# Substitutions in a minibinder against MJ0769

The starting design was a helical minibinder of 63 residues, modelled against MJ0769, an uncharacterized protein from Methanocaldococcus jannaschii.

Target sequence: MIEIKISKIPRWDEINKIVKLREKDLVLLKLPKSVYEHPKMAYKLEYLKKKGIFIEVENAKRGRKRKVDDETVKKIHELIIEGYSVREIGNILGIGKSTVWDYAKDCIKELKLERFKKLVWEYREYLINKGKYSPSLQVLFLELEATVDYDLEKAKKILEDIIKHVKEF

Starting binder sequence: NEIEEYLREILSGMSRRERIAAIYNILRANGNPEYREDAKEFTRMIHSGASLDEIVKKLVRLL

The two are predicted to dock like this:
């Protein structure tokens, strides 16, 4: 097994060299959590995984101890949606504020993504129903679909471009 | 090869978004059954800074 350690986002030529080593042996790529989670790294990771490169995130600590079951996590989600504060949720559920915060932060991120995807889907359906879903718009929505799970802020900018395009026509 | 040269000439003067549109239309016209998924992969390549040579080489393999 060939082990490779990186500390920053590799260039595409470096990615291709790593992939080529897979022809000789199994390849394990080790990288920091900050690189693993970086939006610009997301597609490069997908490509590496498709090429059979094993990925190991060097995060020295973690198996988060499970303080709550899945049902309680769902309840935290529901209360966040209804607008309760982390403190209020802790009081309602009998859970420490820090524990609620850990799940509330992840929940908020996922909710922002879900709400954005719903908005995009609804806007696309509106445009289709109005007969405004032109070939040029189809390409812009494709670009958004390619991006949204990897870089939400870029996907938002693409939606702005779609809205501008619609106003011009 | 001629196809690679032709594609490089077509794409070389284009913006990122123009390249995305051109690649989408090429893949669709070629009749690739997975042309939408392929076009999304090229979009991700372009957004991550792939060179024109990398894009053209991959595109030629799909034609």
């Amino acid at each position: 097994m060939i082990e490779i350690k990186i500390s920053k986002i590799p260039r595409w030529d470096e990615i291709n060299k790593i992939v080529k080593l897979r022809e000789k042996d199994l390849v394990l790529l080790k990288l920091p959590k900050s690189v693993y989670e970086h939006p610009k790294m997301a597609y490069k990771l997908e490509y590496l995984k498709k090429k059979g490169i094993f990925i190991e995130v060097e995060n020295a600590k973690r198996g988060r101890k499970r303080k709550v079951d899945d049902e309680t996590v769902k309840k935290i989600h529901e209360l966040i949606i209804e607008g309760y504060s982390v403190r209020e949720i802790g009081n309602i559920l009998g859970i420490g504020k820090s524990t609620v915060w850990d799940y509330a932060k992840d929940c908020i991120k996922e909710l922002k993504l879900e709400r954005f995807k719903k908005l995009v889907w609804e806007y696309r359906e509106y445009l289709i129903n109005k007969g405004k879903y032109s070939p040029s718009l189809q390409v812009l929505f494709l670009e958004l679909e390619a991006t949204v799970d990897y870089d939400l802020e870029k996907a938002k900018k693409i939606l702005e471009d779609i809205i501008k395009h619609v106003k011009e026509f | 090869n001629e196809i690679e040269e032709y594609l490089r000439e077509i794409l070389s003067g284009m913006s990122r978004r123009e390249r995305i549109a051109a690649i989408y239309n090429i893949l669709r016209a070629n009749g690739n059954p997975e042309y939408r998924e392929d076009a999304k992969e090229f979009t991700r390549m372009i957004h991550s800074g792939a060179s024109l040579d990398e894009i053209v080489k991959k595109l030629v393999r799909l034609l």

The binder's second and third helices lay against a helical patch of the target. Binder Tyr24, Arg36, Ala39 and Lys40 gathered around target Leu142, while binder Ile20, Thr43 and His47 covered target Glu143. Salt bridges joined binder Arg17 to target Glu143 and Asp161, and binder Arg36 and Lys40 to target Glu145.

All structures and outcomes here were computed rather than measured, with each change judged from its predicted interface. Every substitution was made in the binder, starting from the best design up to that point, called the parent sequence.

## Arginine 16 to aspartate

Arg16, in the binder's second helix, sat close to another positive charge, target Lys154. With aspartate there, predicted binding was stronger, and this design became the parent sequence. Asp16 made no lasting contact, so the benefit probably came from removing repulsion.

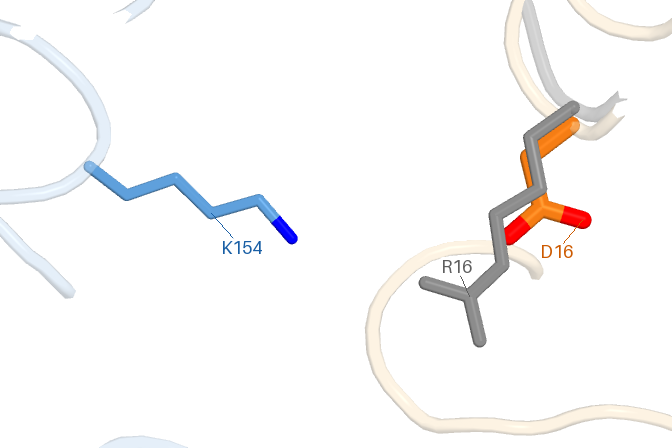
Arginine 16 to aspartate beside target Lys154, with the old side chain gray, the new one orange and the target's residues blue. Here and below, any dashes link polar atoms that lie close in one sampled model; a bond that most other predictions lack is treated as absent in the text.

## Methionine 45 to tryptophan

Met45, in the binder's third helix, only grazed target Trp12 and Tyr43. Tryptophan left predicted binding about the same and was not kept. The larger ring found no consistent partner, which suggests that its extra surface went unused.

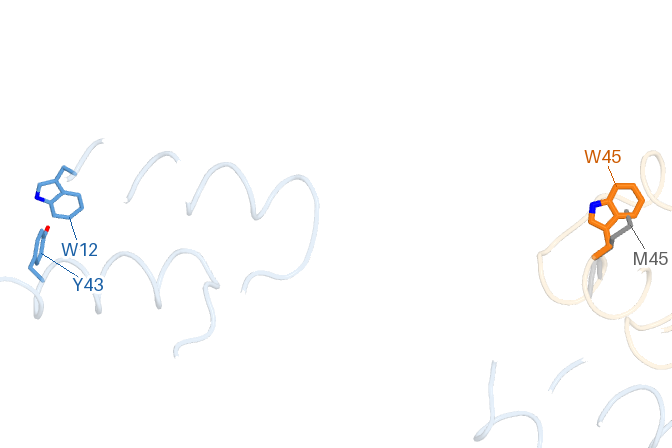
Methionine 45 to tryptophan, with target Trp12 and Tyr43.

## Threonine 43 to glutamate, glutamate 54 to tryptophan

Binder Thr43 rested on target Glu143 and Ala146, and Glu54, in the binder's fourth helix, hydrogen-bonded to target Asn16. The pair made predicted binding far weaker and was dropped. The binder could no longer be placed reliably. Forcing a carboxylate against target Glu143 is a plausible cause, though the tryptophan may have contributed.

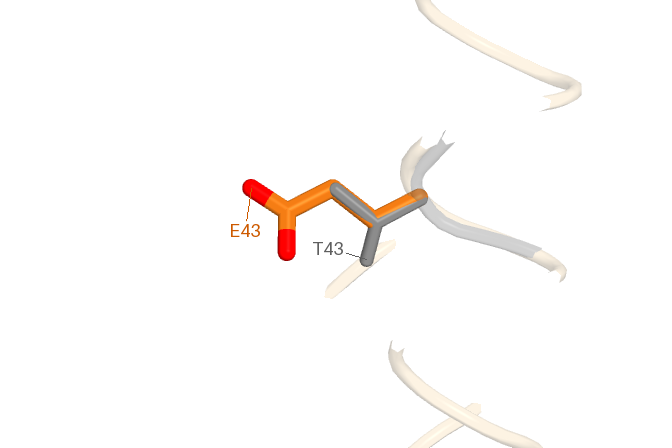
Threonine 43 to glutamate, with the old binder laid onto the new pose.

## Isoleucine 20 to methionine, serine 48 to alanine, alanine 50 to lysine

Binder Ile20 lay against target Glu143, the backbone of binder Ser48 hydrogen-bonded to target Lys44, and Ala50, in a binder loop, touched target Trp12. Predicted binding came out weaker, so the parent sequence stayed. Met20 still reached Glu143, but Ala48 and Lys50 had no regular partners, and binder Ala39 left target Leu142. These losses may explain the result, although no single substitution could be blamed.

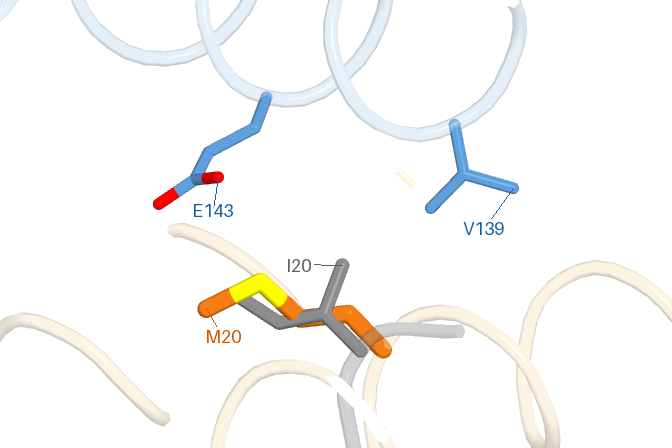
Isoleucine 20 to methionine, with target Val139 and Glu143.

## Isoleucine 20 to methionine, threonine 43 to valine

Both original residues contacted target Glu143, and Thr43 also met target Ala146. This time predicted binding was slightly stronger, and both substitutions were carried forward. Met20 and Val43 kept the same partners. Valine resembles threonine with a methyl in place of the hydroxyl, which may suit the nonpolar Ala146, but its effect was not separated from the methionine's.

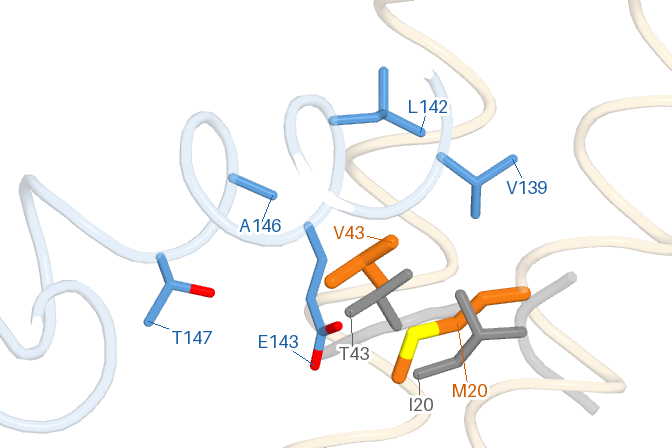
Threonine 43 to valine and isoleucine 20 to methionine, with target Val139, Leu142, Glu143, Ala146 and Thr147.

## Serine 48 to alanine, alanine 50 to lysine

In the new parent sequence, Ser48 merely brushed target Lys40, Tyr43 and Lys44, and Ala50 brushed target Trp12. Predicted binding hardly changed, and neither substitution was retained. The new residues had no stable contacts, but there was apparently little to lose at this edge.

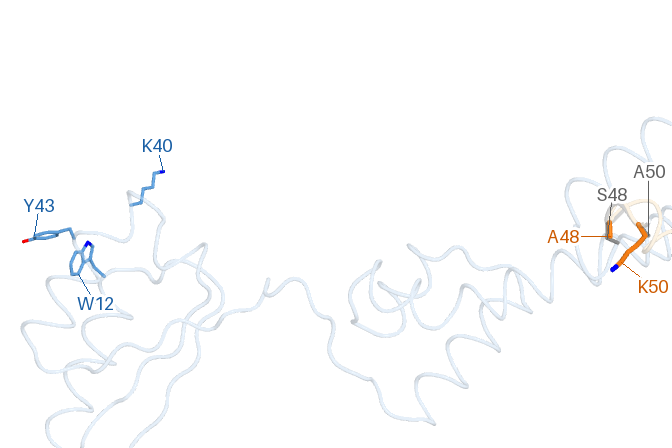
Serine 48 to alanine and alanine 50 to lysine, with target Trp12, Lys40 and Tyr43.

## Alanine 21 to isoleucine, alanine 39 to serine, alanine 50 to phenylalanine

Binder Ala21 sat on target Val139, while binder Ala39 and Ala50 lightly touched target Leu142 and Trp12, respectively. The design roughly matched the parent sequence in predicted binding and did not replace it. Ile21 and Ser39 met Val139 and Leu142, and the binder shifted, with Phe50 against target Arg22, Asp25 and Leu26. Binder Arg44 and Met45 also reached Leu26. The contacts do not explain why this extra packing brought no gain.

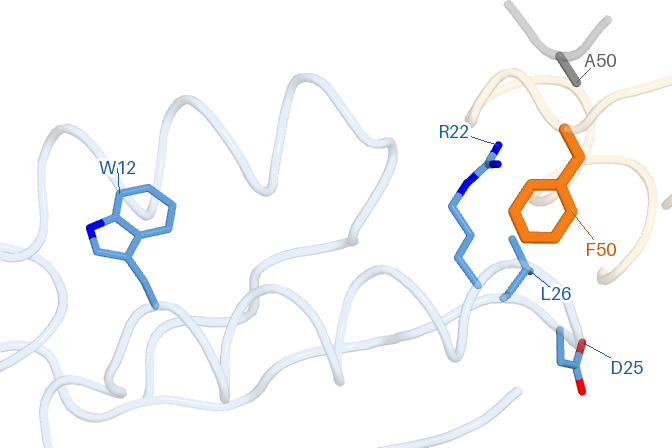
Alanine 50 to phenylalanine, with target Trp12, Arg22, Asp25 and Leu26.

## Serine 48 to alanine, lysine 58 to arginine

Binder Ser48 skimmed target Lys40, Tyr43 and Lys44, and Lys58, in the binder's fourth helix, had no regular partner. There was no appreciable change in predicted binding, so the pair was set aside. Ala48 still skimmed the two target lysines and Arg58 just reached target Asn16, contacts probably too slight to matter.

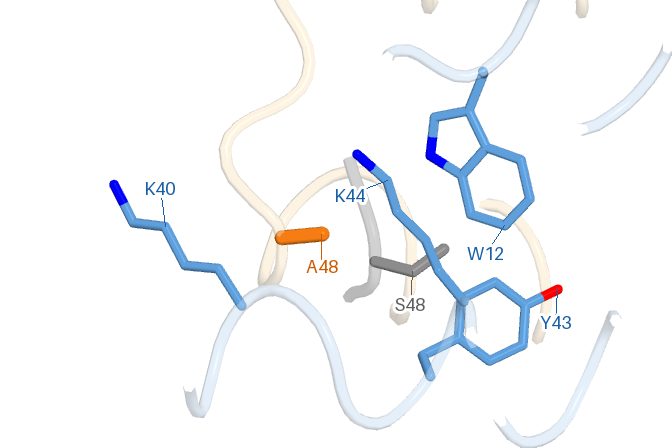
Serine 48 to alanine, with target Trp12, Lys40, Tyr43 and Lys44.

## Tyrosine 24 to leucine

Tyr24, in the binder's second helix, covered target Val139 and Leu142. Predicted binding held level with leucine, and the parent sequence stood. Leu24 kept only Leu142, which gained contact with binder Ala39 and lost it with binder Arg36. A smaller hydrophobic side chain seemed sufficient here.

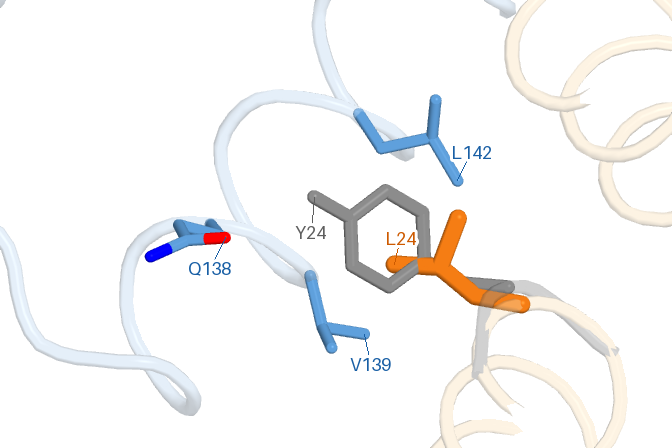
Tyrosine 24 to leucine, with target Gln138, Val139 and Leu142.

## Lysine 58 to arginine

Binder Lys58, which had no persistent target contact, was now changed alone. Predicted binding was essentially unchanged, and lysine stayed. Arg58 lay against target Tyr43 and hydrogen-bonded to it, but a peripheral bond may do little more than replace one made to water.

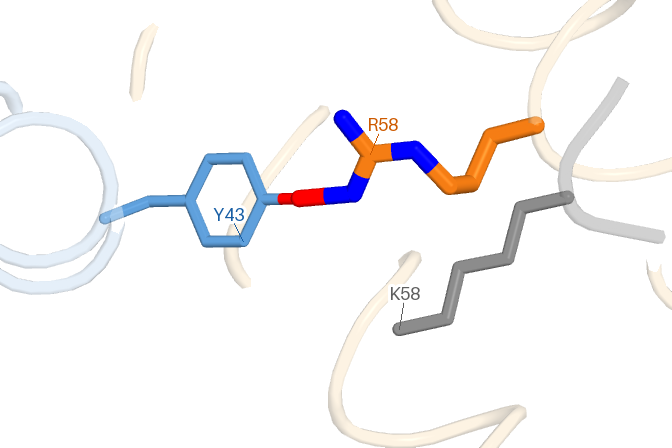
Lysine 58 to arginine, with target Tyr43.

## Alanine 21 to valine, alanine 50 to valine

Binder Ala21 contacted target Val139, and binder Ala50 grazed target Trp12. The two valines gave weaker predicted binding and were discarded. Val21 still met Val139, while Val50 had no settled contact, so the contacts offer little explanation. Valine is less comfortable in a helix than alanine, but the similarly branched isoleucine had been tolerated at position 21 in another combination.

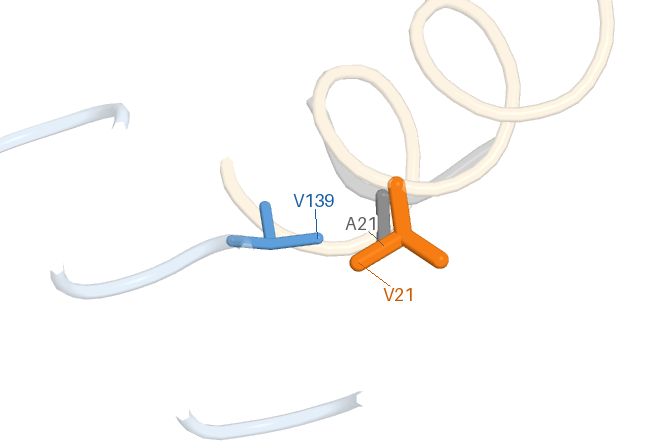
Alanine 21 to valine, with target Val139.

## Tyrosine 24 to leucine, arginine 36 to tryptophan, aspartate 38 to alanine

Binder Tyr24 lay over target Val139 and Leu142. Binder Arg36 touched Leu142 and formed a salt bridge with target Glu145, but also sat near the like charge of target Arg124. Binder Asp38 had no regular partner. Predicted binding was stronger, and all three substitutions entered the parent sequence.

Trp36 spread across target Gln138, Leu142 and Glu145, hydrogen-bonding to the last. Leu24 met Gln138 and Leu142, while Ala38 stayed out of contact. Binder Arg28 gained a hydrogen bond to Gln138, and binder Ala39 and Val43 closed onto Leu142. Fuller packing and relief of repulsion probably outweighed the lost salt bridge, though the gain belongs to the three substitutions together.

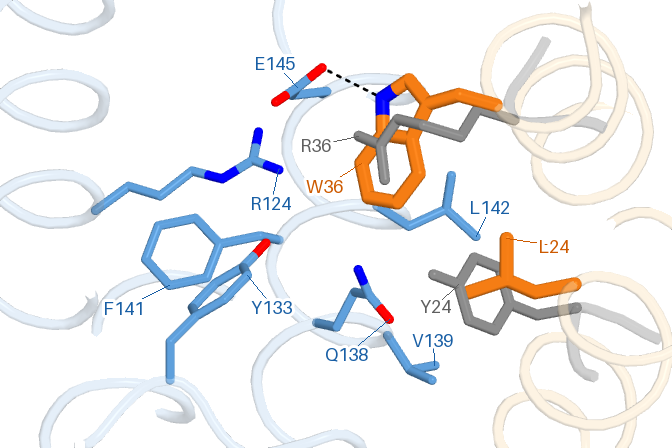
Arginine 36 to tryptophan and tyrosine 24 to leucine, with target residues including Arg124, Gln138, Leu142 and Glu145.

## Arginine 17 to asparagine, alanine 21 to tyrosine, tryptophan 36 to isoleucine

Binder Arg17 bridged target Glu143 and Asp161, binder Ala21 faced target Val139, and binder Trp36 covered the patch around target Leu142. Replacing all three left predicted binding far weaker, and none was kept. No reliable bound arrangement emerged. Lost salt bridges, crowding by tyrosine and removal of the indole ring could each have contributed.

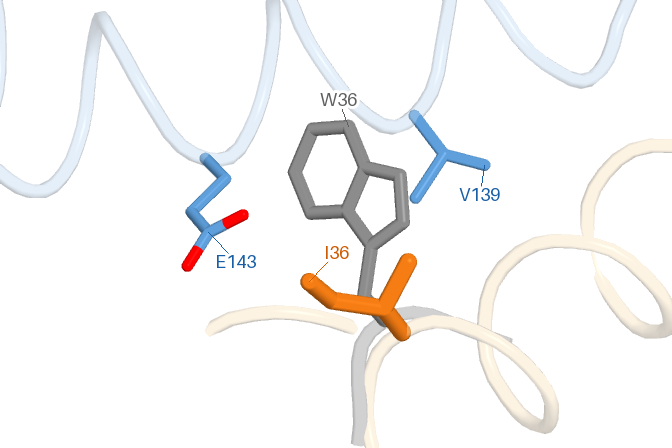
Tryptophan 36 to isoleucine, with the old binder laid onto the new pose and target Val139 and Glu143 drawn.

## Methionine 20 to asparagine, arginine 44 to leucine

Binder Met20 leaned on target Glu143. Binder Arg44 lay against target Ala146 and Tyr150 and hydrogen-bonded to the Ala146 backbone. Weaker predicted binding ruled this pair out. Leu44 preserved the packing but could not make that hydrogen bond. Asn20 bonded to Glu143 and binder His47 gained contacts, yet binder Arg17 lost its salt bridge to target Asp161. The lost interactions may have been worth more than the new ones, with either substitution responsible.

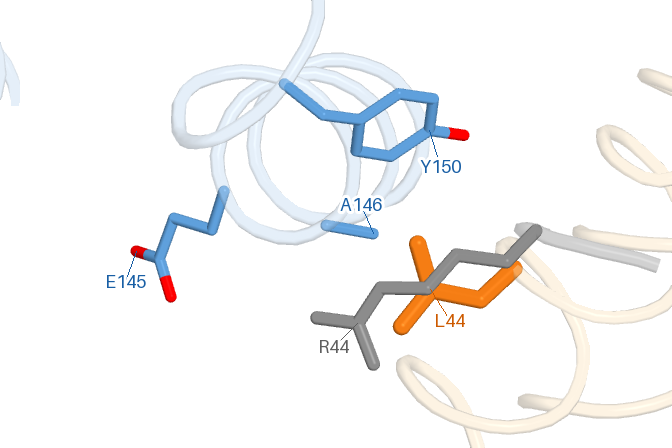
Arginine 44 to leucine, with target Glu145, Ala146 and Tyr150.

## Arginine 17 to methionine

Besides pairing with target Glu143 and Asp161, binder Arg17 rested on target Leu140. Methionine made predicted binding weaker, so arginine remained. Met17 touched only target Val139, and binder Ala21, Leu24 and Trp36 each lost some packing. This single substitution suggests that the two target carboxylates favored a positive partner.

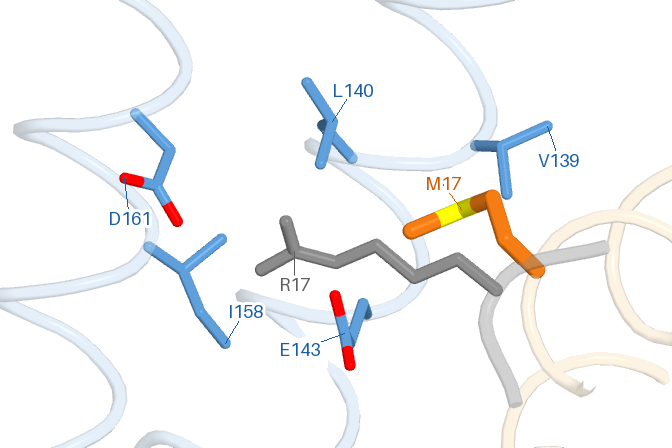
Arginine 17 to methionine, with target Val139, Leu140, Glu143, Ile158 and Asp161.

## Arginine 28 to glutamine, tryptophan 36 to glutamate

Binder Arg28 hydrogen-bonded to target Gln138, which binder Trp36 covered along with target Leu142 and Glu145. The design had weaker predicted binding and was dropped. Gln28 made no lasting contact. Glu36 bonded to Gln138 and touched Leu142, but binder Ala39 and Val43 came away from that leucine. Looser packing and a negative charge near Glu145 were likely costs, though the substitutions were not tested separately.

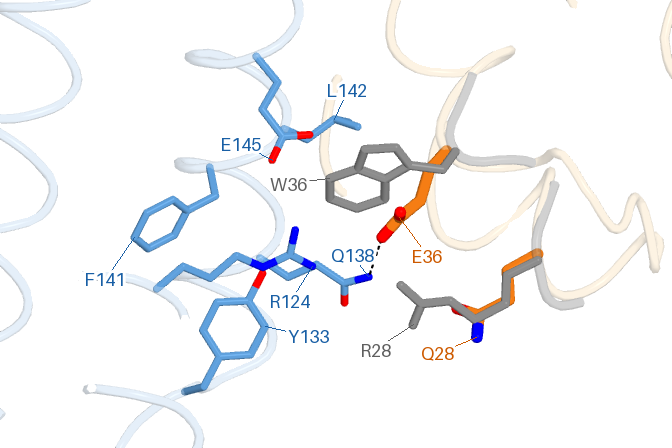
Tryptophan 36 to glutamate and arginine 28 to glutamine, with target residues including Gln138, Leu142 and Glu145.

## Lysine 40 to tyrosine

Lys40, in the binder's third helix, stretched across target Leu142, Glu145 and Ala146. Predicted binding became far weaker with tyrosine, and lysine was retained. Tyr40 kept those partners and even hydrogen-bonded to Glu145, while binder Leu24 and Arg44 lost packing against target Gln138 and Ala146, respectively. These modest changes do not explain so large a drop. Lysine's charge and flexibility may both have mattered beside the target's acidic residues.

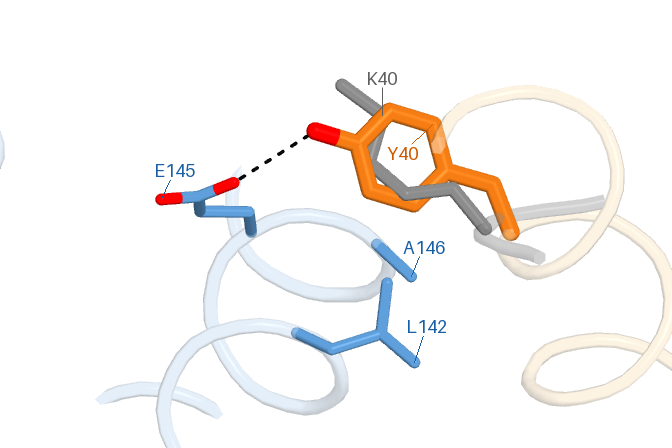
Lysine 40 to tyrosine, with target Leu142, Glu145 and Ala146.

## Tryptophan 36 to valine

Binder Trp36, which spanned target Gln138, Leu142 and Glu145, was replaced on its own. The result was weaker predicted binding, and the parent sequence stayed. Val36 scarcely reached Leu142 and offered no hydrogen bond to Glu145, which supports a role for the indole's broad surface and NH group.

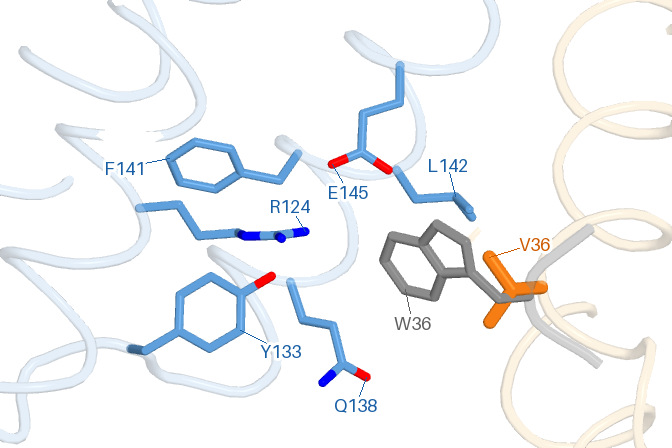
Tryptophan 36 to valine, with target residues including Gln138, Leu142 and Glu145.

## Leucine 11 to phenylalanine, serine 15 to alanine

Neither Leu11, in the binder's first helix, nor Ser15, in the following loop, consistently touched the target. Predicted binding stayed about where it was, and the pair was not adopted. The new residues also remained out of contact, which probably explains the lack of effect.

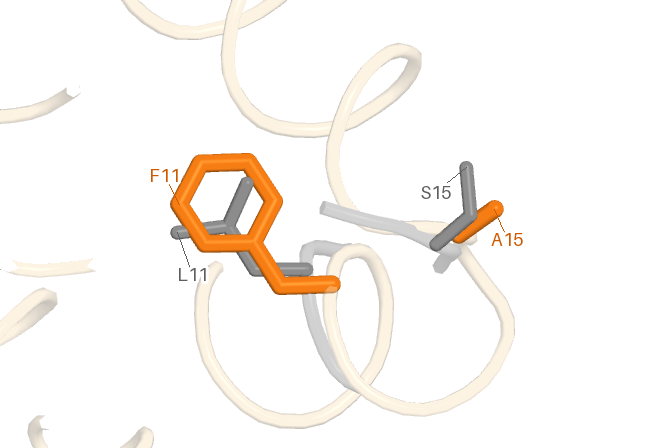
Leucine 11 to phenylalanine and serine 15 to alanine in the binder.

## The best design and what this target wants

The best design carried arginine 16 to aspartate, isoleucine 20 to methionine, tyrosine 24 to leucine, arginine 36 to tryptophan, aspartate 38 to alanine and threonine 43 to valine. Its predicted binding was far stronger than the starting design's, with moderate confidence in the modelled interface.

Final binder sequence: NEIEEYLREILSGMSDRERMAAILNILRANGNPEYWEAAKEFVRMIHSGASLDEIVKKLVRLL

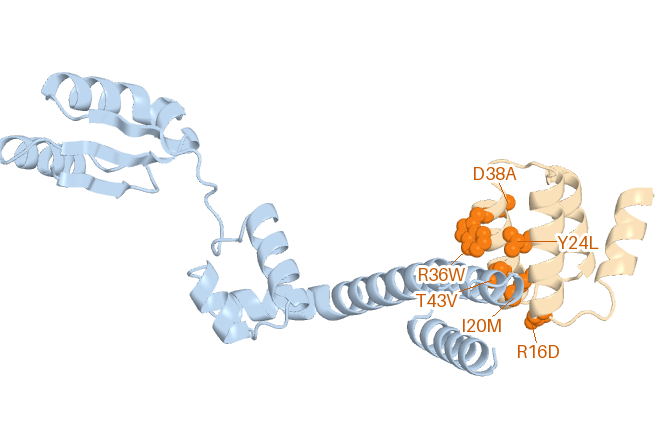
The final complex, with the target pale blue, the binder pale orange and side chains that differ from the start as orange spheres.

The predictions favored hydrophobic cover over target Val139, Leu142 and Ala146. On the binder, that meant a broad tryptophan at 36, supported by leucine at 24, valine at 43 and alanines at 21 and 39, with methionine at 20 against target Glu143.

Around that core, they favored binder Arg17 for target Glu143 and Asp161, binder Lys40 beside target Glu145, and aspartate over arginine at binder position 16, near target Lys154. Binder Arg28, Arg44 and His47 supplied hydrogen bonds, though none was tested alone.

The predictions argued against methionine at binder position 17, valine at 36 and tyrosine at 40, and less directly against glutamate at 36 or 43. Substitutions at peripheral binder positions such as 45, 48, 50 and 58 brought no predicted gain, even when they added contacts.